# Reviewing an antibody Fv against Photobacterium aminopeptidase N

The binder covers a patch of β-strands and neighbouring loops on aminopeptidase N from Photobacterium, a surface that mixes charged, aliphatic and aromatic side chains.

Target sequence: MTGIPLYGCRHMDHAARLLEIDGPDFDYDNFAVVAETLLQQLGMTVVEKEANADLHVWLVDFEGCRMLLKGEHYSGQMWLEGLDSEAEETMRFLAGLLGKG

Starting Fv: VH: QVQLVQSGAEVKKPGASVKVSCKASGYTLIISSINWVRQATGQGLEWMGWISMFEGRTGYAQKFQGRVTMTRNTSISTAYMELSSLRSEDTAVYYCARGSEEGDSSFFAYWGQGTTVTVSS VL: QSVLTQPPSVSAAPGQKVTISCSGSSSNIGRYGVSWYQQLPGTAPKLLIYDNNKRPSGIPDRFSGSKSGTSATLGITGLQTGDEADYYCGTLDKSLGSGAVFGGGTKLTVL

The two are predicted to dock like this:
């Protein structure tokens, strides 16, 4: 039971459809472990992954609602991006599920 | 299985433009990037740039900045590379390439068959 | 001039071993995984090695890769005449905004 990572909502920017996430530190190599744990706790699945020099970009799904999970290794920032206005309700639900961290 | 199928060979005069297409088939790769790499006869591989298929973001090699435009049409899973102000030095085989099915774009797991572009007067 | 440096050619007899080096910098090989590609005459490149030392399905284990610091090495054992090809190393380069870079290529001759 001990050692389960804690994730929280750092900030929700409704206009930009950005949900900033607090979680464990990550680097380029271990982002996948951190991200998969987060997605498992949120009940989300991964559709596709991409990694480039500075940024991980994952296409993720919550019950048919697709979003982008991004991780910038240099800054340690991790966030979800909604693709359009149809994601807004789902993102509010996910922010509530994460709570303030 | 992912396949990348490119448009056919092109012959162009100096000063013209060429637009090469790259259609993904077999699987729908929604988010992955398409990279463009060219190779002049007897020369090495030269990276030109990439386009994110889902977001449409691009990054171009400095050598081609201002002459290359990469676009895509997600509904038909097709990427495009357009090179303008062609010179004889642009004669090459142009490849599209993609990362793994797992989305790792740090290497190119899939390559198109190549499109020969000949620039001659 | 290629960002990554490879010897222009190497040769060895059938059944022997050859290595191909790839030298880079802290902005590329020192930071990102290295990949290797085989290009047979008249064909597109084919991925042999990714992430320094991993083989895709279908690549025999006589192909191997390694990285140390800012250098990488492709090893090929049990050389066959069908291994005659050009070999390229590749990686990402931070100074190129997540762009790819390749070595100049190494022609392998099996004598």
């Amino acid at each position: 039971m001990t050692g389960i990572p804690l994730y929280g909502c750092r900030h929700m920017d409704h206009a930009a459809r950005l949900l900033e996430i607090d979680g464990p530190d990550f680097d380029y190599d271990n982002f996948a472990v951190v991200a998969e744990t987060l997605l498992q706790q949120l009940g989300m699945t991964v559709v596709e992954k991409e990694a480039n020099a500075d940024l991980h970009v994952w296409l993720v799904d919550f019950e048919g609602c697709r979003m982008l999970l991004k991780g910038e290794h240099y800054s340690g920032q991790m966030w979800l991006e909604g693709l359009d206005s149809e994601a807004e309700e789902t993102m509010r639900f996910l922010a509530g599920l994460l709570g303030k961290g | 299985q992912v396949q990348l199928v490119q448009s056919g060979a092109e012959v162009k005069k100096p000063g013209a433009s060429v637009k090469v297409s790259c259609k993904a088939s077999g699987y729908t790769l929604i988010i992955s990037s398409i990279n463009w790499v060219r190779q002049a006869t007897g020369q090495g591989l030269e990276w030109m740039g990439w386009i994110s298929m889902f977001e449409g973001r691009t990054g171009y090699a400095q050598k081609f900045q201002g002459r290359v435009t990469m676009t895509r049409n997600t509904s038909i899973s097709t990427a495009y590379m357009e090179l303008s102000s062609l010179r004889s030095e642009d004669t090459a085989v142009y490849y599209c390439a993609r990362g793994s099915e797992e989305g790792d774009s740090s290497f190119f797991a899939y390559w198109g068959q190549g499109t020969t572009v000949t620039v001659s007067s | 001039q290629s960002v990554l440096t490879q010897p222009p050619s190497v040769s060895a007899a059938p059944g022997q071993k050859v290595t191909i080096s790839c030298s880079g910098s802290s902005s590329n090989i020192g930071r990102y995984g290295v990949s290797w590609y085989q290009q047979l005459p008249g064909t597109a490149p084919k991925l042999l090695i990714y992430d320094n030392n991993k083989r895709p399905s279908g690549i025999p284990d006589r192909f191997s890769g390694s990285k140390s610091g800012t250098s990488a090495t492709l090893g090929i054992t049990g050389l066959q005449t069908g291994d005659e090809a050009d070999y390229y190393c590749g990686t990402l380069d931070k100074s190129l905004g997540s762009g790819a870079v390749f070595g100049g290529g190494t022609k392998l001759t099996v004598l």

Numbering is sequential along each chain. Binder residues carry VH or VL, and residues without a chain label belong to the target. All structures and outcomes come from computer prediction, with nothing measured at the bench. Each step modifies the best design so far and is compared with it.

## 1. VH R57K

VH R57, in CDR-H2, has no assignable contacts because the starting Fv cannot be placed reliably on the target. Predicted affinity is about the same with lysine, so the starting design stays. The lysine lies near K70, where it puts two positive charges close together.

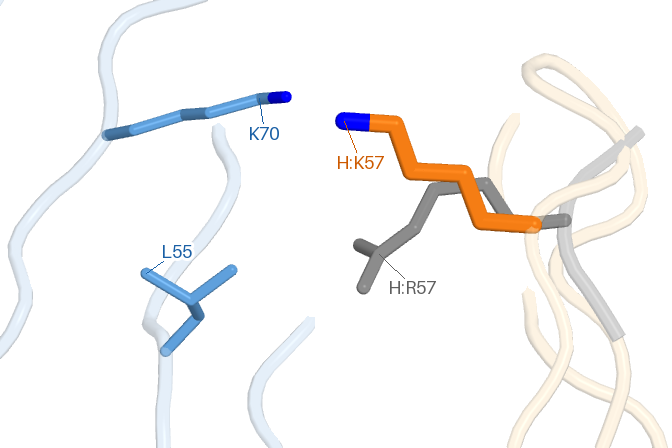
VH R57K near L55 and K70, with the old side chain in gray, the new one in orange and target residues in blue. These views use one predicted model apiece and draw its polar contacts as dashes; the description keeps to bonds found in a majority of the models.

## 2. VH S52L

This substitution replaces a small polar residue in CDR-H2 whose partners are likewise uncertain. The modelled interaction gets much stronger, and the leucine is carried forward. It rests against V57, and covering that nonpolar strand residue probably gives the loop an anchor that serine cannot supply.

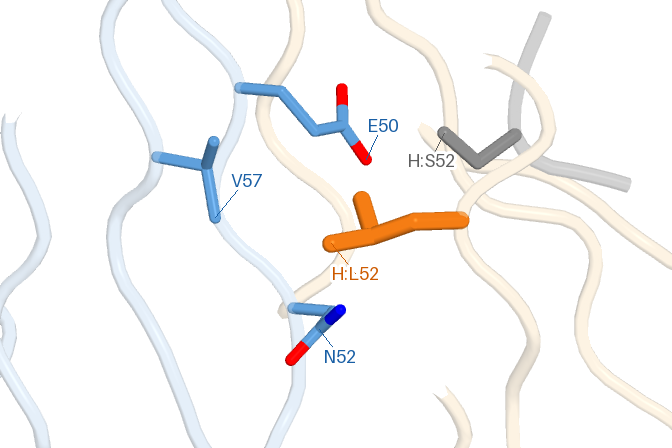
VH S52L beside E50, N52 and V57.

## 3. VH unchanged, VL S98D and VL G99F

In CDR-L3, VL S98 lies against Y74, while VL G99 grazes A53 and D54. Changing both makes predicted affinity much lower, and the pair is dropped. Neither new residue holds a steady contact, and VH S33 loses its backbone hydrogen bond to E50. Added charge near D54, added bulk or both could be responsible.

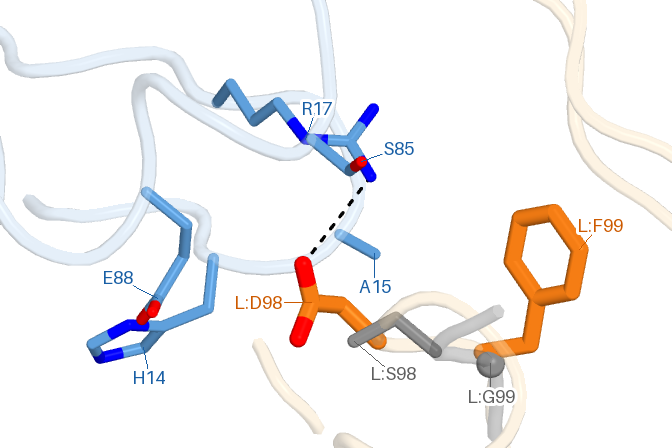
VL S98D and VL G99F with H14, A15, R17, S85 and E88, the old binder overlaid on the new pose.

## 4. VH S105Y and VL K94G

VH S105, in CDR-H3, hydrogen-bonds to E50, pairs backbones with A51 and touches N52. VL K94, in CDR-L3, forms a salt bridge with D27. The modelled interaction gets weaker, so neither substitution is kept.

The tyrosine spreads over Y28, A51, N52 and A53 and bonds to the N52 backbone, while the glycine has no lasting contact. The wider packing may not repay the lost polar bonds, though the two effects cannot be separated.

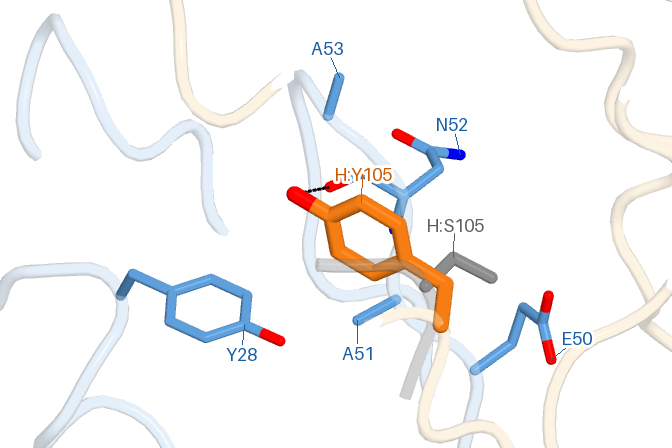
VH S105Y among Y28, E50, A51, N52 and A53.

## 5. VH S33A, VH S105N and VL S98A

VH S33, in CDR-H1, hydrogen-bonds to E50 and N52. VH S105 engages the same strand, and VL S98 touches Y74. Predicted affinity is lower, and all three serines stay.

The asparagine preserves its predecessor's contacts, and VL A98 meets A53 and D54. However, VH A33 touches E50 and N52 without bonding, and VH W50 lets go of D54. The missing VH S33 hydroxyl is one plausible cause.

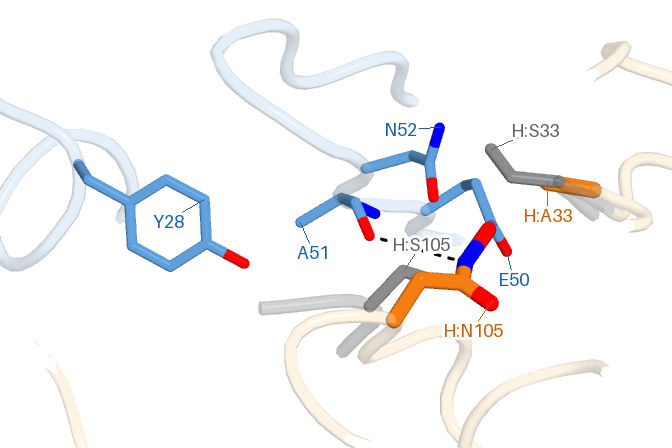
VH S105N and VH S33A with Y28, E50, A51 and N52.

## 6. VH L29P, VH F54I and VL K94D

VH L29 in CDR-H1 lies against E48, VH F54 in CDR-H2 covers L68 and L83, and VL K94 pairs with D27. Together the substitutions make the modelled interaction stronger, and all are carried forward.

The proline only brushes E48, the isoleucine retains L68, and the aspartate meets Y74. Nearby, VH I31 gains packing against E48, K49 and W58. A better seating of CDR-H1 may explain the gain, but no single substitution can claim it.

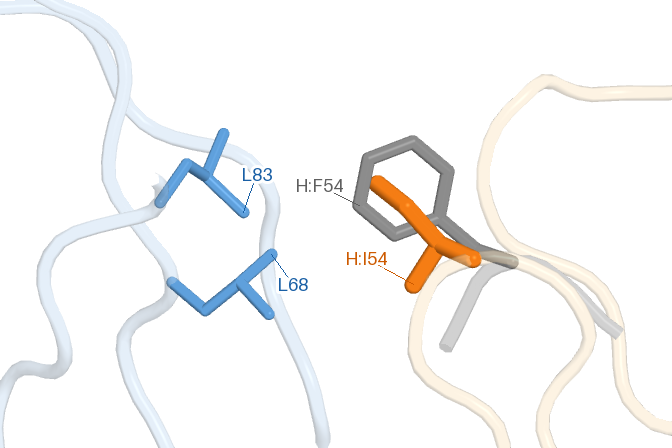
VH F54I beside L68 and L83.

## 7. VH G103K

The backbone of VH G103, in CDR-H3, hydrogen-bonds to that of A51. With lysine, predicted affinity is lower, and glycine is retained. The lysine merely skims K49, the backbone bond disappears, and VH S105 also leaves the strand. Glycine probably allows a close approach or a loop shape that a side chain hinders.

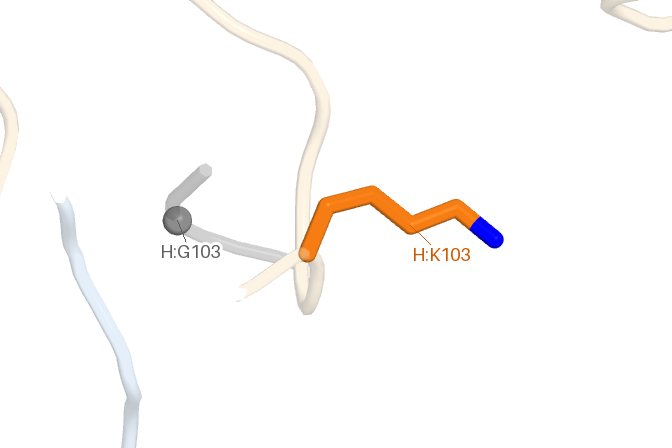
VH G103K, with the old binder overlaid on the new pose and no target residue near enough to draw.

## 8. VH P29L

Leucine returns in place of VH P29, which makes only glancing contact with E48. The modelled interaction is essentially unchanged, so proline stays. Leucine restores fuller packing against E48 to no evident benefit, suggesting that the gain in step 6 comes from one or both of the other substitutions.

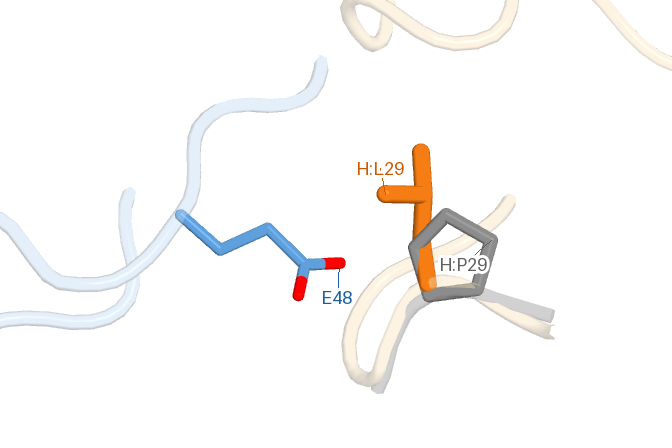
VH P29L next to E48.

## 9. VL G97Q

VL G97, in CDR-L3, just reaches Y74. Predicted affinity holds about level, and the substitution is not adopted. The glutamine finds no steady partner, which may be why it is tolerated. VH I31 and VH W47 lose some packing without an apparent cost.

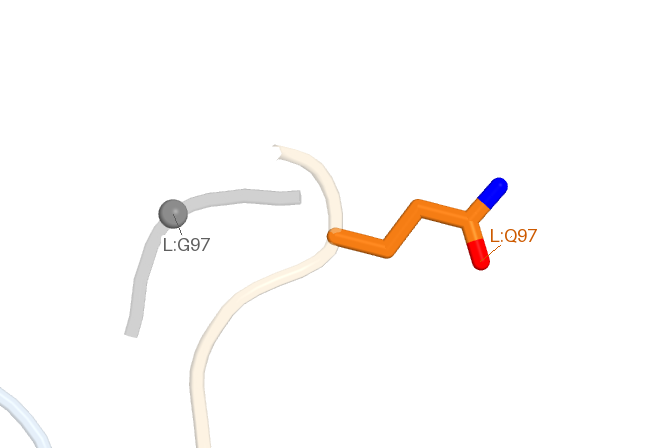
VL G97Q, with the old binder superposed on the new pose and no target residue within drawing range.

## 10. VH E55D and VL D94K

VH E55, in CDR-H2, forms a salt bridge with K70 but also sits near the acidic E81. VL D94 touches Y74. Predicted affinity is higher, and this variant becomes the best design so far.

Both new residues keep those same neighbours. The main change is in CDR-H3, where VH D104 gains a salt bridge with K49 and the VH S106 backbone bonds to Y28, while VH S105 gives up its strand bonds. That rearrangement may supply the gain, but the contacts do not show which substitution drives it.

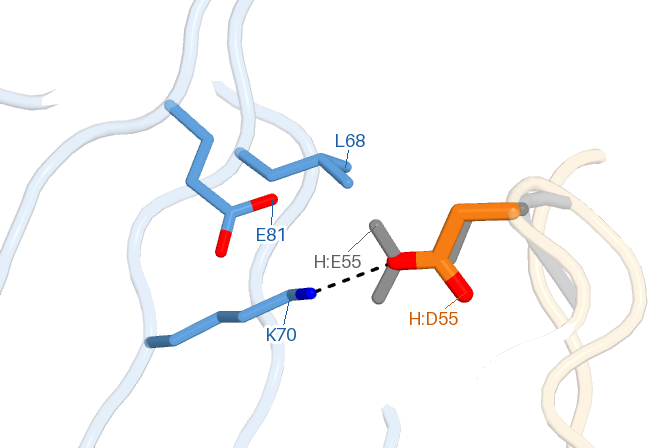
VH E55D with L68, K70 and E81.

## 11. VH S105E and VL R31H

VH S105 now only grazes Y28 and A51, and VL R31 in CDR-L1 brushes D29. The pair gives a weaker modelled interaction and is discarded. The glutamate pairs backbones with A51 but brings its charge near E50, and the salt bridge from VH D104 to K49 is lost. Repulsion is a reasonable explanation, although the histidine, lightly touching D27, may contribute.

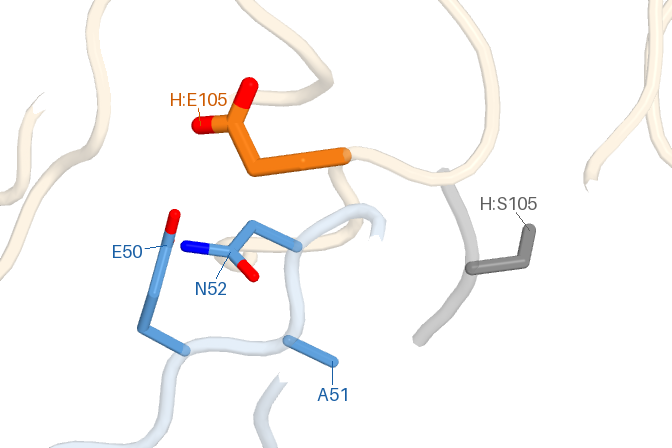
VH S105E with E50, A51 and N52, the old binder overlaid on the new pose.

## 12. VL Y32F

VL Y32, in CDR-L1, lies against Y28 and H73 and hydrogen-bonds to the latter. Removing its hydroxyl leaves predicted affinity much as it is, and tyrosine stays. Phenylalanine keeps only Y28, while CDR-H3 returns toward its earlier bonding pattern. The bond to H73 appears dispensable, or else that shift compensates.

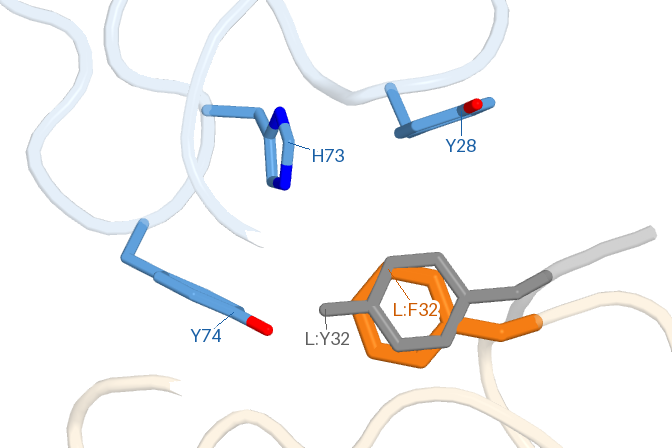
VL Y32F among Y28, H73 and Y74.

## 13. VL S98G

VL S98 now hydrogen-bonds to D54 and, through its backbone, to Y74. The modelled interaction is about as strong with glycine, and serine is kept. Glycine makes only faint contact with A53 and D54, and VH D104 loses its salt bridge, so none of these bonds seems essential.

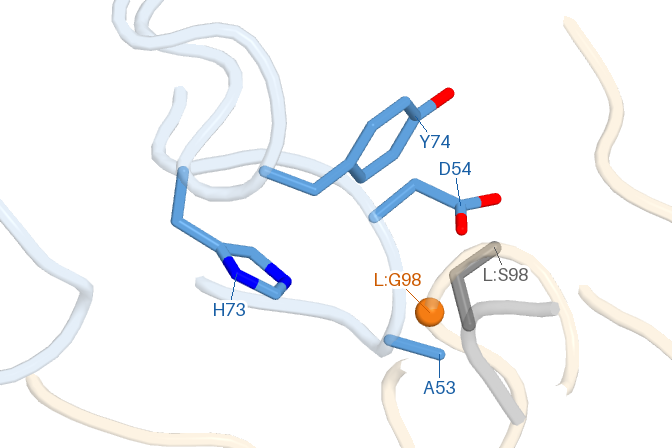
VL S98G with A53, D54, H73 and Y74.

## 14. VH G103E and VL S98D

VH G103 pairs backbones with E50 and A51, while VL S98 bonds to D54 and Y74. With acids at both positions, predicted affinity is far lower, and neither is kept. The Fv adopts a different pose, with the VH E103 backbone bonded to H11 and VL D98 against H14 and A15, near E88. The original site, with its own acids, probably accommodates one or both poorly.

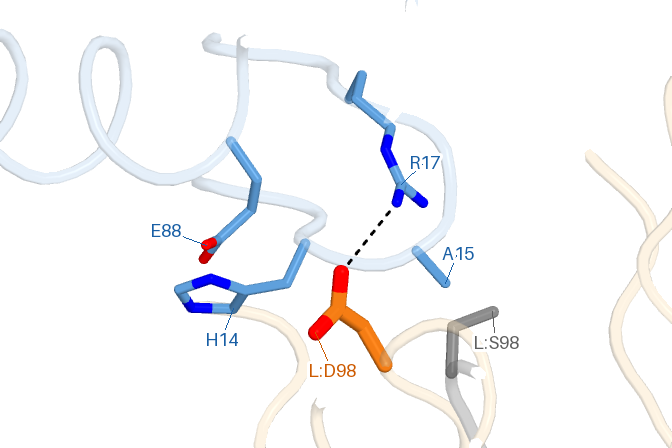
VL S98D with H14, A15, R17 and E88, the old binder superposed on the new pose.

## 15. VL S98E

Here VL S98, the partner of D54 and Y74, changes alone. The modelled interaction gets much weaker, and serine remains. The glutamate instead touches Y28 and bonds to H73, while VH D104 and VH S106 lose contacts. Since glycine is tolerated, the likely problem is a larger, acidic side chain near D54. That also fits both steps containing VL S98D.

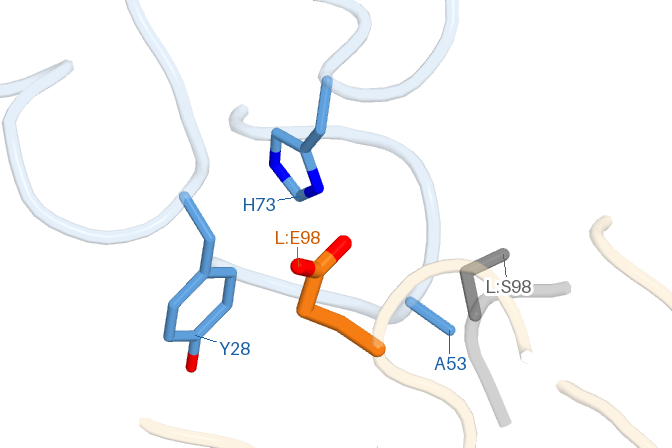
VL S98E with Y28, A53 and H73, the old binder overlaid on the new pose.

## 16. VH G59Y

VH G59, in CDR-H2, has marginal contact with D54. Tyrosine sends predicted affinity much lower and is rejected. Its ring lies against D54, but VH W50 loses its hydrogen bond there, VH W47 loses A53, and VH I30 loses packing against E48. The added bulk seems to crowd out existing contacts.

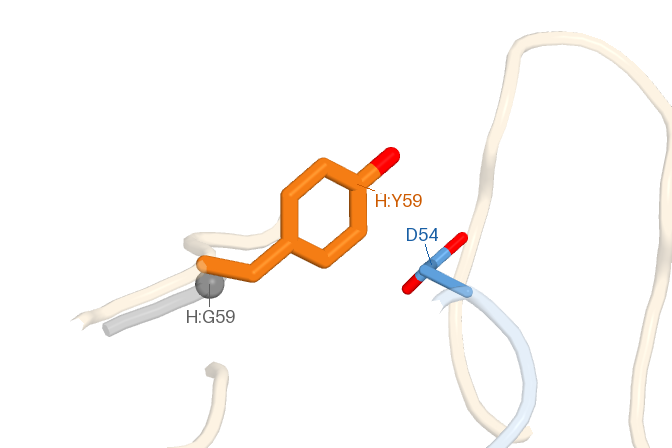
VH G59Y beside D54.

## 17. VH I30T and VL L92E

VH I30, in CDR-H1, touches E48 and L59 and bonds to E48 through its backbone. VL L92, in CDR-L3, rests on Y28 and A53. The modelled interaction becomes far weaker, and both substitutions are dropped. No reliable placement remains from which to read contacts. Both replace nonpolar packing residues with polar ones, and either could be the cause.

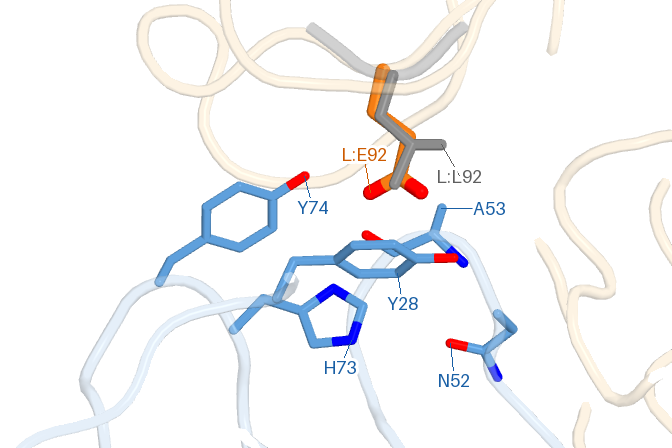
VL L92E with Y28, N52, A53, H73 and Y74.

## The resulting design and what the target favors

The best design overall comes from step 10. It differs from the start by VH L29P, VH S52L, VH F54I and VH E55D, with much higher predicted affinity and a confidently modelled interface.

Final Fv: VH: QVQLVQSGAEVKKPGASVKVSCKASGYTPIISSINWVRQATGQGLEWMGWILMIDGRTGYAQKFQGRVTMTRNTSISTAYMELSSLRSEDTAVYYCARGSEEGDSSFFAYWGQGTTVTVSS VL: QSVLTQPPSVSAAPGQKVTISCSGSSSNIGRYGVSWYQQLPGTAPKLLIYDNNKRPSGIPDRFSGSKSGTSATLGITGLQTGDEADYYCGTLDKSLGSGAVFGGGTKLTVL

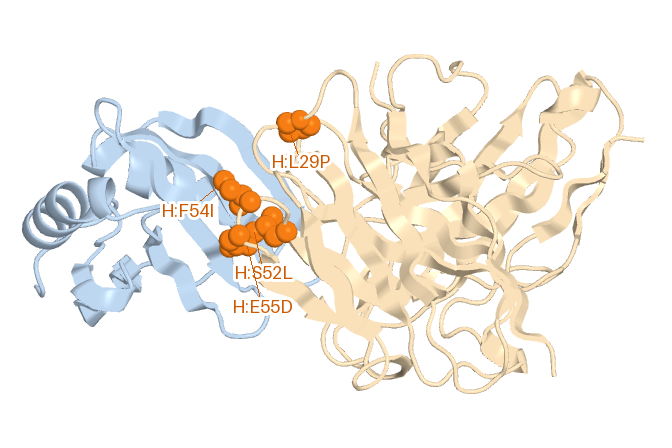
The whole final complex, with the target in pale blue, the binder in pale orange and side chains that differ from the start as orange spheres.

The predictions favor nonpolar packing on the strands. The clearest case is leucine at VH 52 against V57, accompanied by VH I30 and VH I31 around E48 and L59, and VH I54 on L68. VH W47, VH W50 and VL L92 surround A53 and D54, and either tyrosine or phenylalanine at VL 32 serves against Y28.

Along E50 to N52, the predictions favor glycine at VH 103 for backbone pairing. Serines at VH 33 and VH 105, and aspartate at VH 55 facing K70, are also preferred, though only on the evidence of combined substitutions. VL 98 does best when small, as serine or glycine.

The changes to avoid, by these predictions, are an acid at VL 98, bulk at VH 59, long charged side chains at VH 103, and making VH 30 and VL 92 polar together.